# A nanobody against an Hpt domain-containing protein

The target is an Hpt domain-containing protein from Eisenbacteria bacterium.

Target sequence: MDQSNTLIDHSHLEDVSGGDREFEAELMQEFVGSTPRLISDLAQAIVVGDVKRVEISSHTIKGSCRSLGAVLMADPCFQIEKAAREGSLENAPELLQQVQQQFDALCHYIERTWNVKAA

Starting nanobody, numbered sequentially along the chain: QVQLQESGGGLVQPGGSLRLSCAASGLGDRKYNLGWFRQAPGKEREFVAMIGKTGKNTDYADSVKGRFTISRDNGKNTVYLQMDSLKPEDTAVYYCAAARVVFVGGPIGYLVKSWGQGTQVTVSS

All structures and outcomes below are computed from a structural model and, though plausible, have not been checked by measurement.

## G106L

G106L, in the binder's CDR3, comes out far behind the starting design in the prediction. The glycine backbone forms a hydrogen bond with target S67, whereas the leucine variant cannot be placed reliably on the target. Leucine has the same backbone groups, so the likely trouble is that its side chain crowds the site or disfavors a loop shape open to glycine.

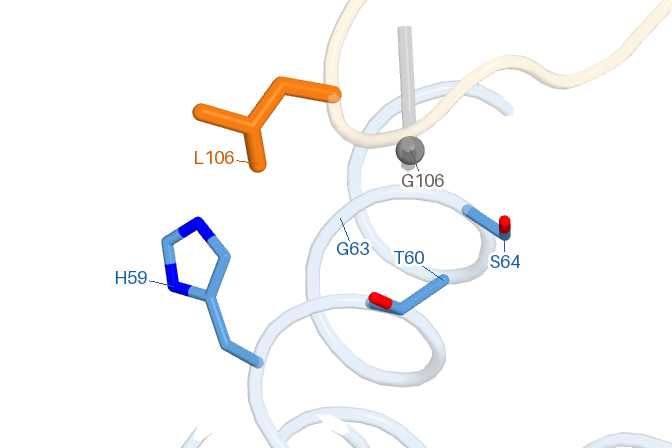
G106L near target H59, T60, G63 and S64, with the old side chain in gray, the new one in orange and target residues in blue. Each close-up shows one of several predicted models, with close polar atoms joined by dashes; the text goes by what most predictions agree on, which may be fewer bonds.

## K53W

The CDR2 substitution K53W is predicted to destabilize the complex severely. The lysine only grazes target E22, yet with tryptophan no dependable binding arrangement emerges. A rigid, uncharged ring plausibly suits this acidic surface less well than a flexible cation. The starting design remains the incumbent.

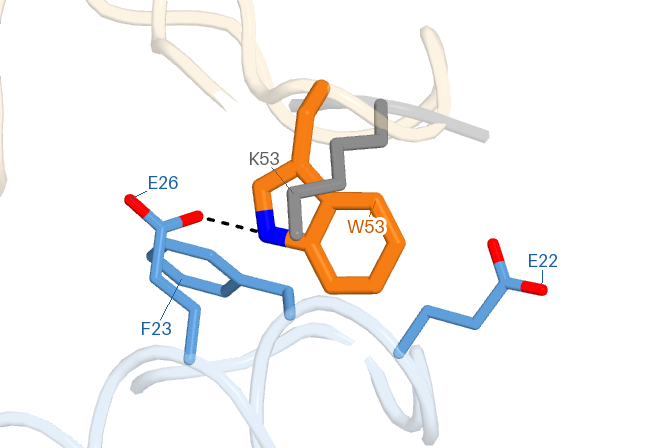
K53W beside target E22, F23 and E26.

## N57R

With N57R, also in CDR2, the nanobody is predicted to bind more tightly. Asparagine hydrogen-bonds to the backbone of target S17 and, through its own backbone, to target D20. Arginine trades these bonds for one to the backbone of target V16, while still lying against target S17, D20 and F23. Its long side chain and positive charge may suit the surroundings of that aspartate. This variant becomes the incumbent.

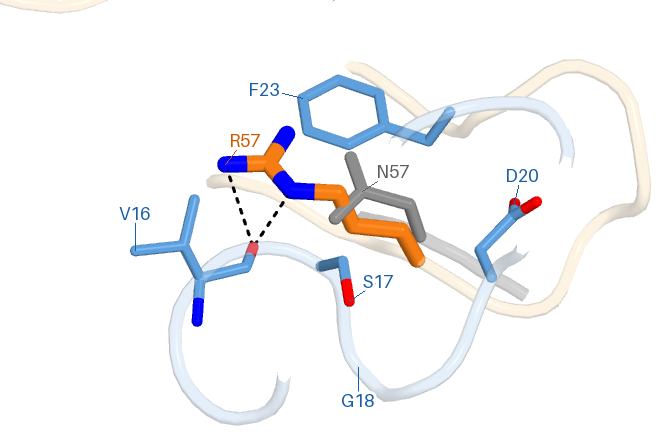
N57R with target V16, S17, G18, D20 and F23.

## K56N and G106E

Combining K56N in CDR2 with G106E in CDR3 leaves the variant far behind the incumbent in the prediction. Beforehand, K56 rests against target D20 and the G106 backbone bonds to target S67; afterward, the binder's placement is too uncertain to assign contacts. Removing a cation and adding an anion could be costly near an acidic surface, as could giving up the glycine again, but the effects cannot be separated.

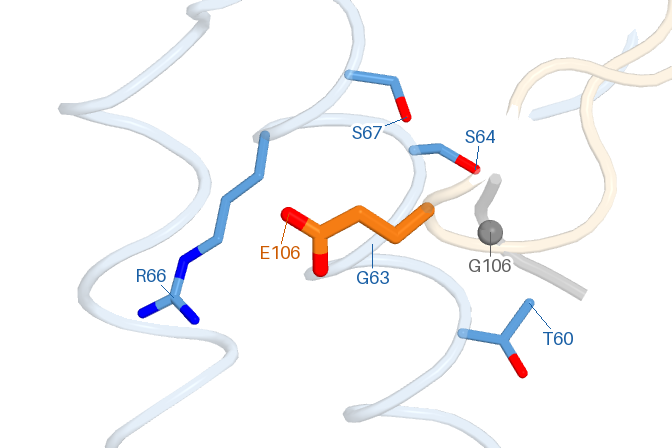
G106E, with the variant laid onto the earlier design's pose, near target T60, G63, S64, R66 and S67.

## Y110F

The CDR3 variant Y110F is predicted to bind more weakly. Tyrosine makes no persistent contact with the target, while phenylalanine meets target F23. The added contact does not explain the loss, although the missing hydroxyl may matter within the binder. Tyrosine stays.

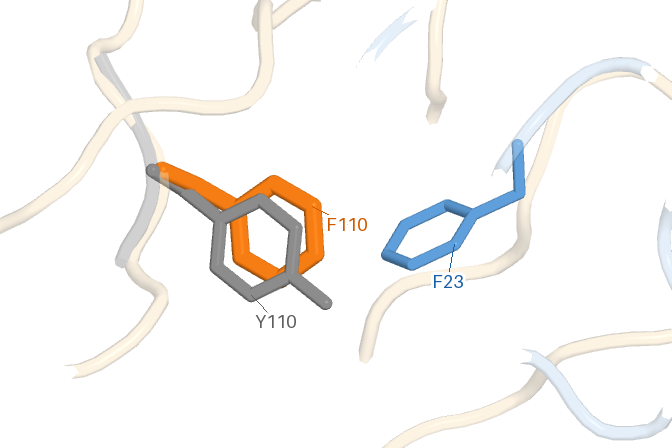
Y110F next to target F23.

## R57S

R57S in CDR2 greatly destabilizes the predicted complex. Arginine bonds to the backbone of target V16 and covers target S17, D20 and F23, but with serine the model finds no convincing way to seat the binder. Serine is shorter than both arginine and asparagine and probably cannot span this patch. Arginine is retained.

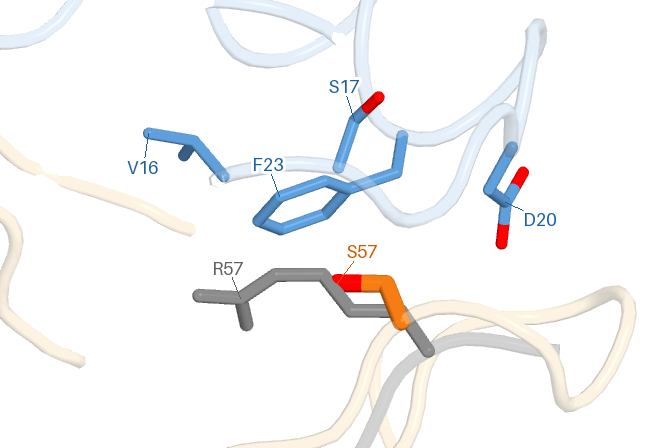
R57S with target V16, S17, D20 and F23.

## G52S

G52S, another CDR2 substitution, comes out ahead in the prediction. Glycine has no lasting contact with the target, whereas serine forms a hydrogen bond to target D20. A small hydroxyl group is a natural partner for a carboxylate, and it likely adds this bond with little crowding. The incumbent now carries G52S and N57R.

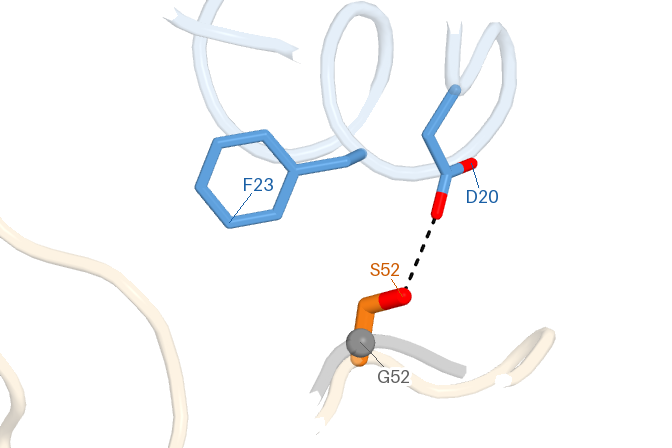
G52S beside target D20 and F23.

## K53R and G105Q

Together, K53R in CDR2 and G105Q in CDR3 are predicted to stabilize the complex. In the incumbent, K53 forms a salt bridge with target E26. Arginine pairs instead with target E22 and lies along it, and binder K31 in CDR1 also comes into contact with that glutamate. Position 105 only brushes target T60, whether as glycine or glutamine.

The contacts suggest that the gain arises around target E22, but neither substitution is tested alone. Both pass into the incumbent.

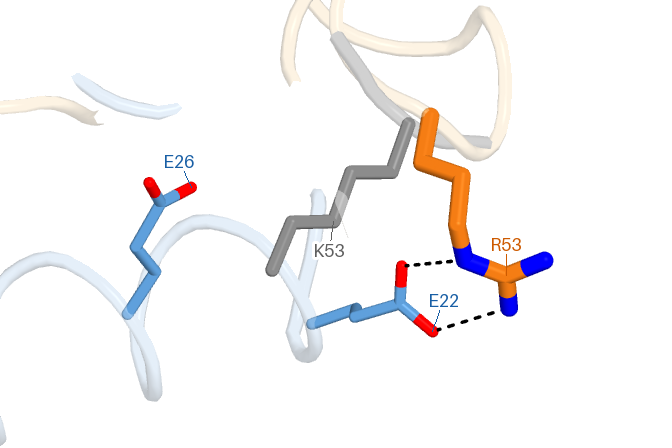
K53R with target E22 and E26.

## A99F

A99F in CDR3 is predicted to make binding much weaker. Alanine lies at the edge of contact with target E26, and the larger phenylalanine finds no consistent partner on the target. Elsewhere, binder K31 and R53 lose their close fit against target E22, and binder S52 loses a contact it now has with target F23. Although R53 gains a salt bridge to target E26, the ring seems to disturb the neighboring loops. Alanine is kept.

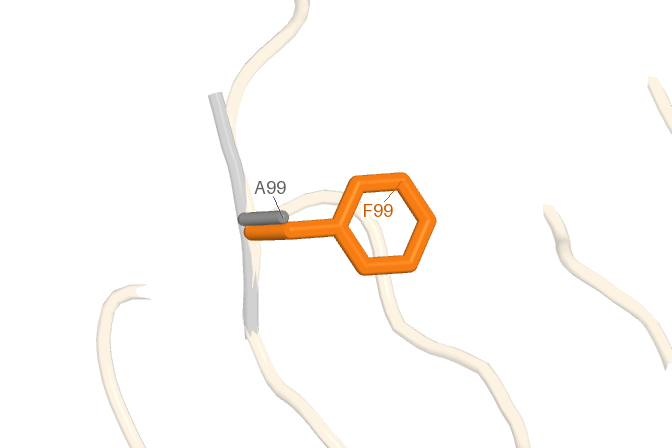
A99F, with no target residue close enough to be drawn.

## T54A and I108Y

The variant with T54A in CDR2 and I108Y in CDR3 falls far behind in the prediction. Threonine hydrogen-bonds to target D20 and fits against target D20 and E22, both of which alanine merely skims. Isoleucine sits against target L27 and S67; tyrosine keeps the leucine contact, leaves the serine and reaches target V16 and F23.

Binder K56 gains a backbone hydrogen bond to target D20, but binder K31 and R53 no longer nestle against target E22. The lost threonine hydroxyl, the bulkier ring or both could be responsible, and neither substitution is kept.

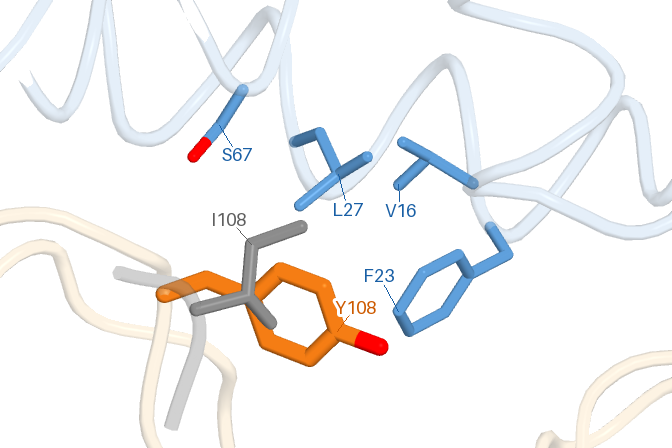
I108Y among target V16, F23, L27 and S67.

## V102A

Trimming CDR3 with V102A is predicted to destabilize the complex strongly. Valine presses against target E30, which alanine scarcely reaches. The close contacts of binder K31 and R53 with target E22, and of binder S52 with target F23, also disappear. Valine may cover the nonpolar stem of the glutamate and thereby help hold the whole binder in register. The incumbent stands.

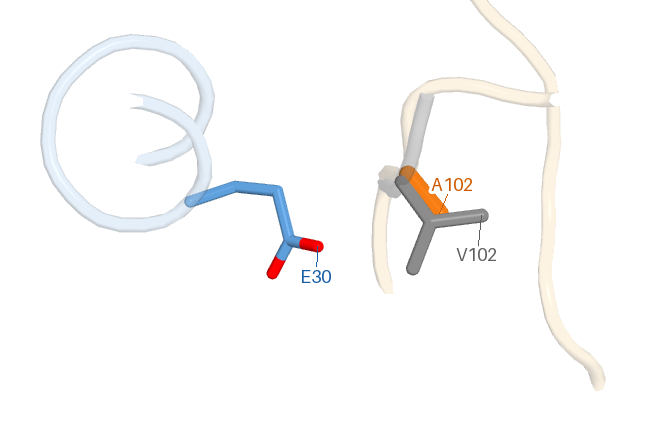
V102A beside target E30.

## K31H and I108Y

Pairing K31H in CDR1 with I108Y in CDR3 gives much weaker predicted binding. Histidine preserves the lysine's contact with target E22 and adds a hydrogen bond to it. Tyrosine again keeps target L27 and exchanges target S67 for V16 and F23. Two large losses now share I108Y, which casts suspicion on the ring without isolating its effect. The pair is dropped despite its new contacts.

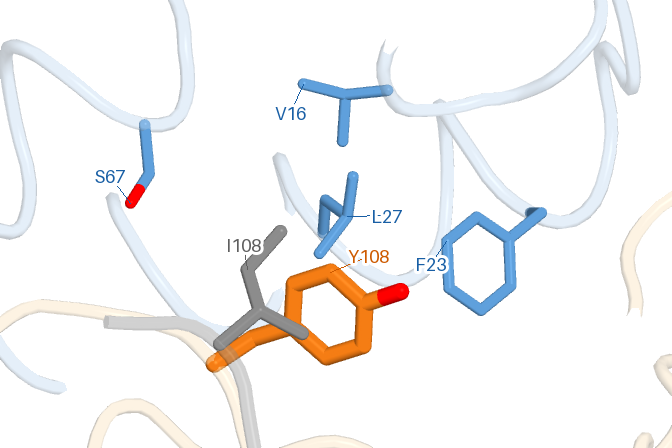
I108Y with target V16, F23, L27 and S67 around it.

## S52G and R57N

The CDR2 reversions S52G and R57N put the variant far behind in the prediction. Glycine gives up serine's hydrogen bond to target D20 and its contact with target F23. Asparagine keeps arginine's contacts, including the bond to the target V16 backbone, and adds hydrogen bonds involving target S17 and D20.

However, binder K31 and R53 disengage from target E22, and the salt bridge there is lost. The residues of CDR2 appear to support one another, so extra bonds at one position need not help the whole. S52 and R57 remain.

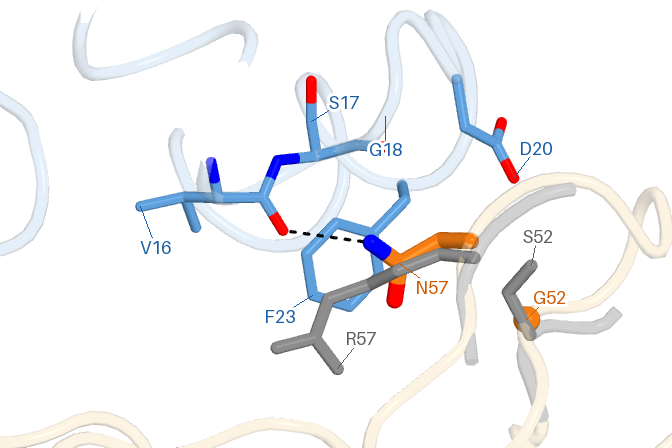
R57N and S52G near target V16, S17, G18, D20 and F23.

## Q105T

With Q105T in CDR3, the nanobody is predicted to bind more weakly. Glutamine makes only glancing contact with target T60, and threonine is similarly marginal against target H59 and T60. These contacts do not account for the difference, though a branch close to the backbone might constrain the loop. Glutamine stays.

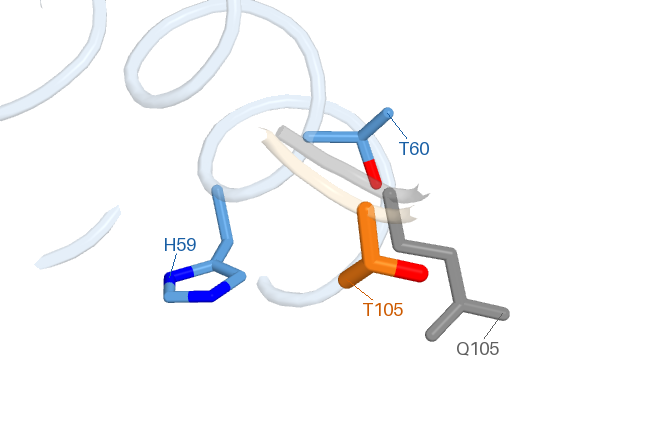
Q105T near target H59 and T60.

## K31H and R57N

K31H in CDR1 with R57N in CDR2 comes out behind the incumbent in the prediction. Histidine again adds a hydrogen bond to target E22. Asparagine, like arginine, bonds to the target V16 backbone and lies against target S17 and F23, and it also bonds to the S17 backbone.

The extra bonds leave the loss unexplained. Both substitutions reduce positive charge near an acidic patch, which is a plausible cause. The setback is smaller than when R57N accompanies S52G, consistent with a useful role for binder S52.

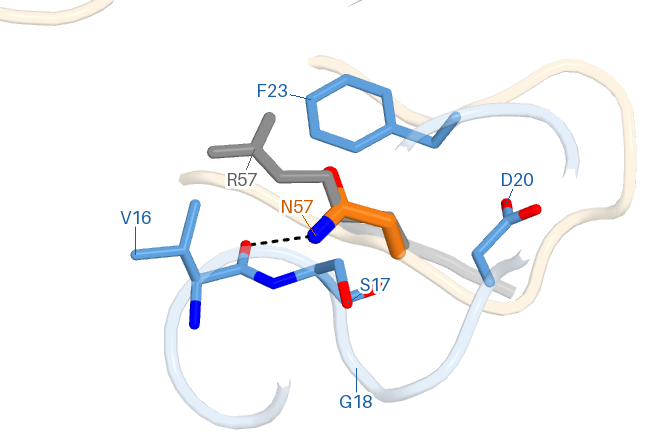
R57N beside target V16, S17, G18, D20 and F23.

## The design with G52S, K53R, N57R and G105Q

The best design overall carries these four substitutions. It is predicted to bind much more tightly than the starting nanobody, and its interface is modelled with confidence.

Final sequence: QVQLQESGGGLVQPGGSLRLSCAASGLGDRKYNLGWFRQAPGKEREFVAMISRTGKRTDYADSVKGRFTISRDNGKNTVYLQMDSLKPEDTAVYYCAAARVVFVQGPIGYLVKSWGQGTQVTVSS

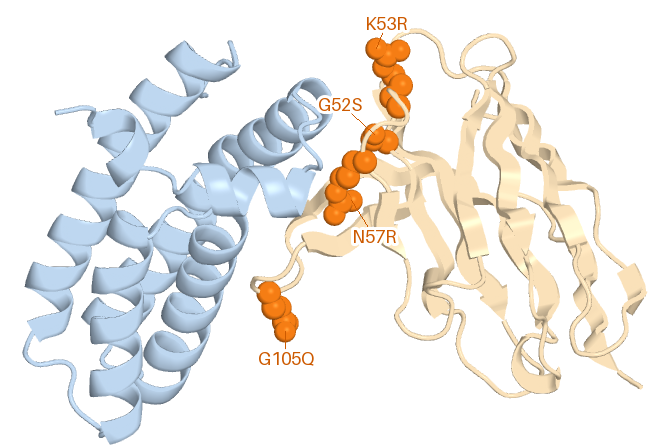
The whole final complex, with the target in pale blue, the binder in pale orange and side chains that differ from the start as orange spheres.

## What this target wants from a binder

Around target D20, E22 and E26, the predictions favor cations and hydrogen-bond donors. The small hydroxyl residues S52 and T54 of the binder bond to target D20, with binder K56 alongside. Binder R53 and K31 engage target E22, and binder N33 bonds to target E26. At binder position 57, which reaches the target V16 backbone, arginine is preferred to asparagine and strongly preferred to serine.

Across the target's helices, the favored design presents nonpolar CDR3 side chains. V101 meets target F23, E26 and L27, V102 covers target E30, and I108 lies against target L27 and S67. Binder F103, which is never varied, sits among target L27, E30, F31, S64, S67 and L68. Glycine is favored at binder position 106, where the backbone bonds to target S67, and glutamine is preferred to threonine at 105.

The predictions argue against bulky aromatics at binder positions 53 and 99, and probably 108. They also disfavor replacing G106 with a large residue, shortening V102 and removing the Y110 hydroxyl. A new contact is a poor guide on its own, especially when it comes with less positive charge or a looser fit around target D20 and E22.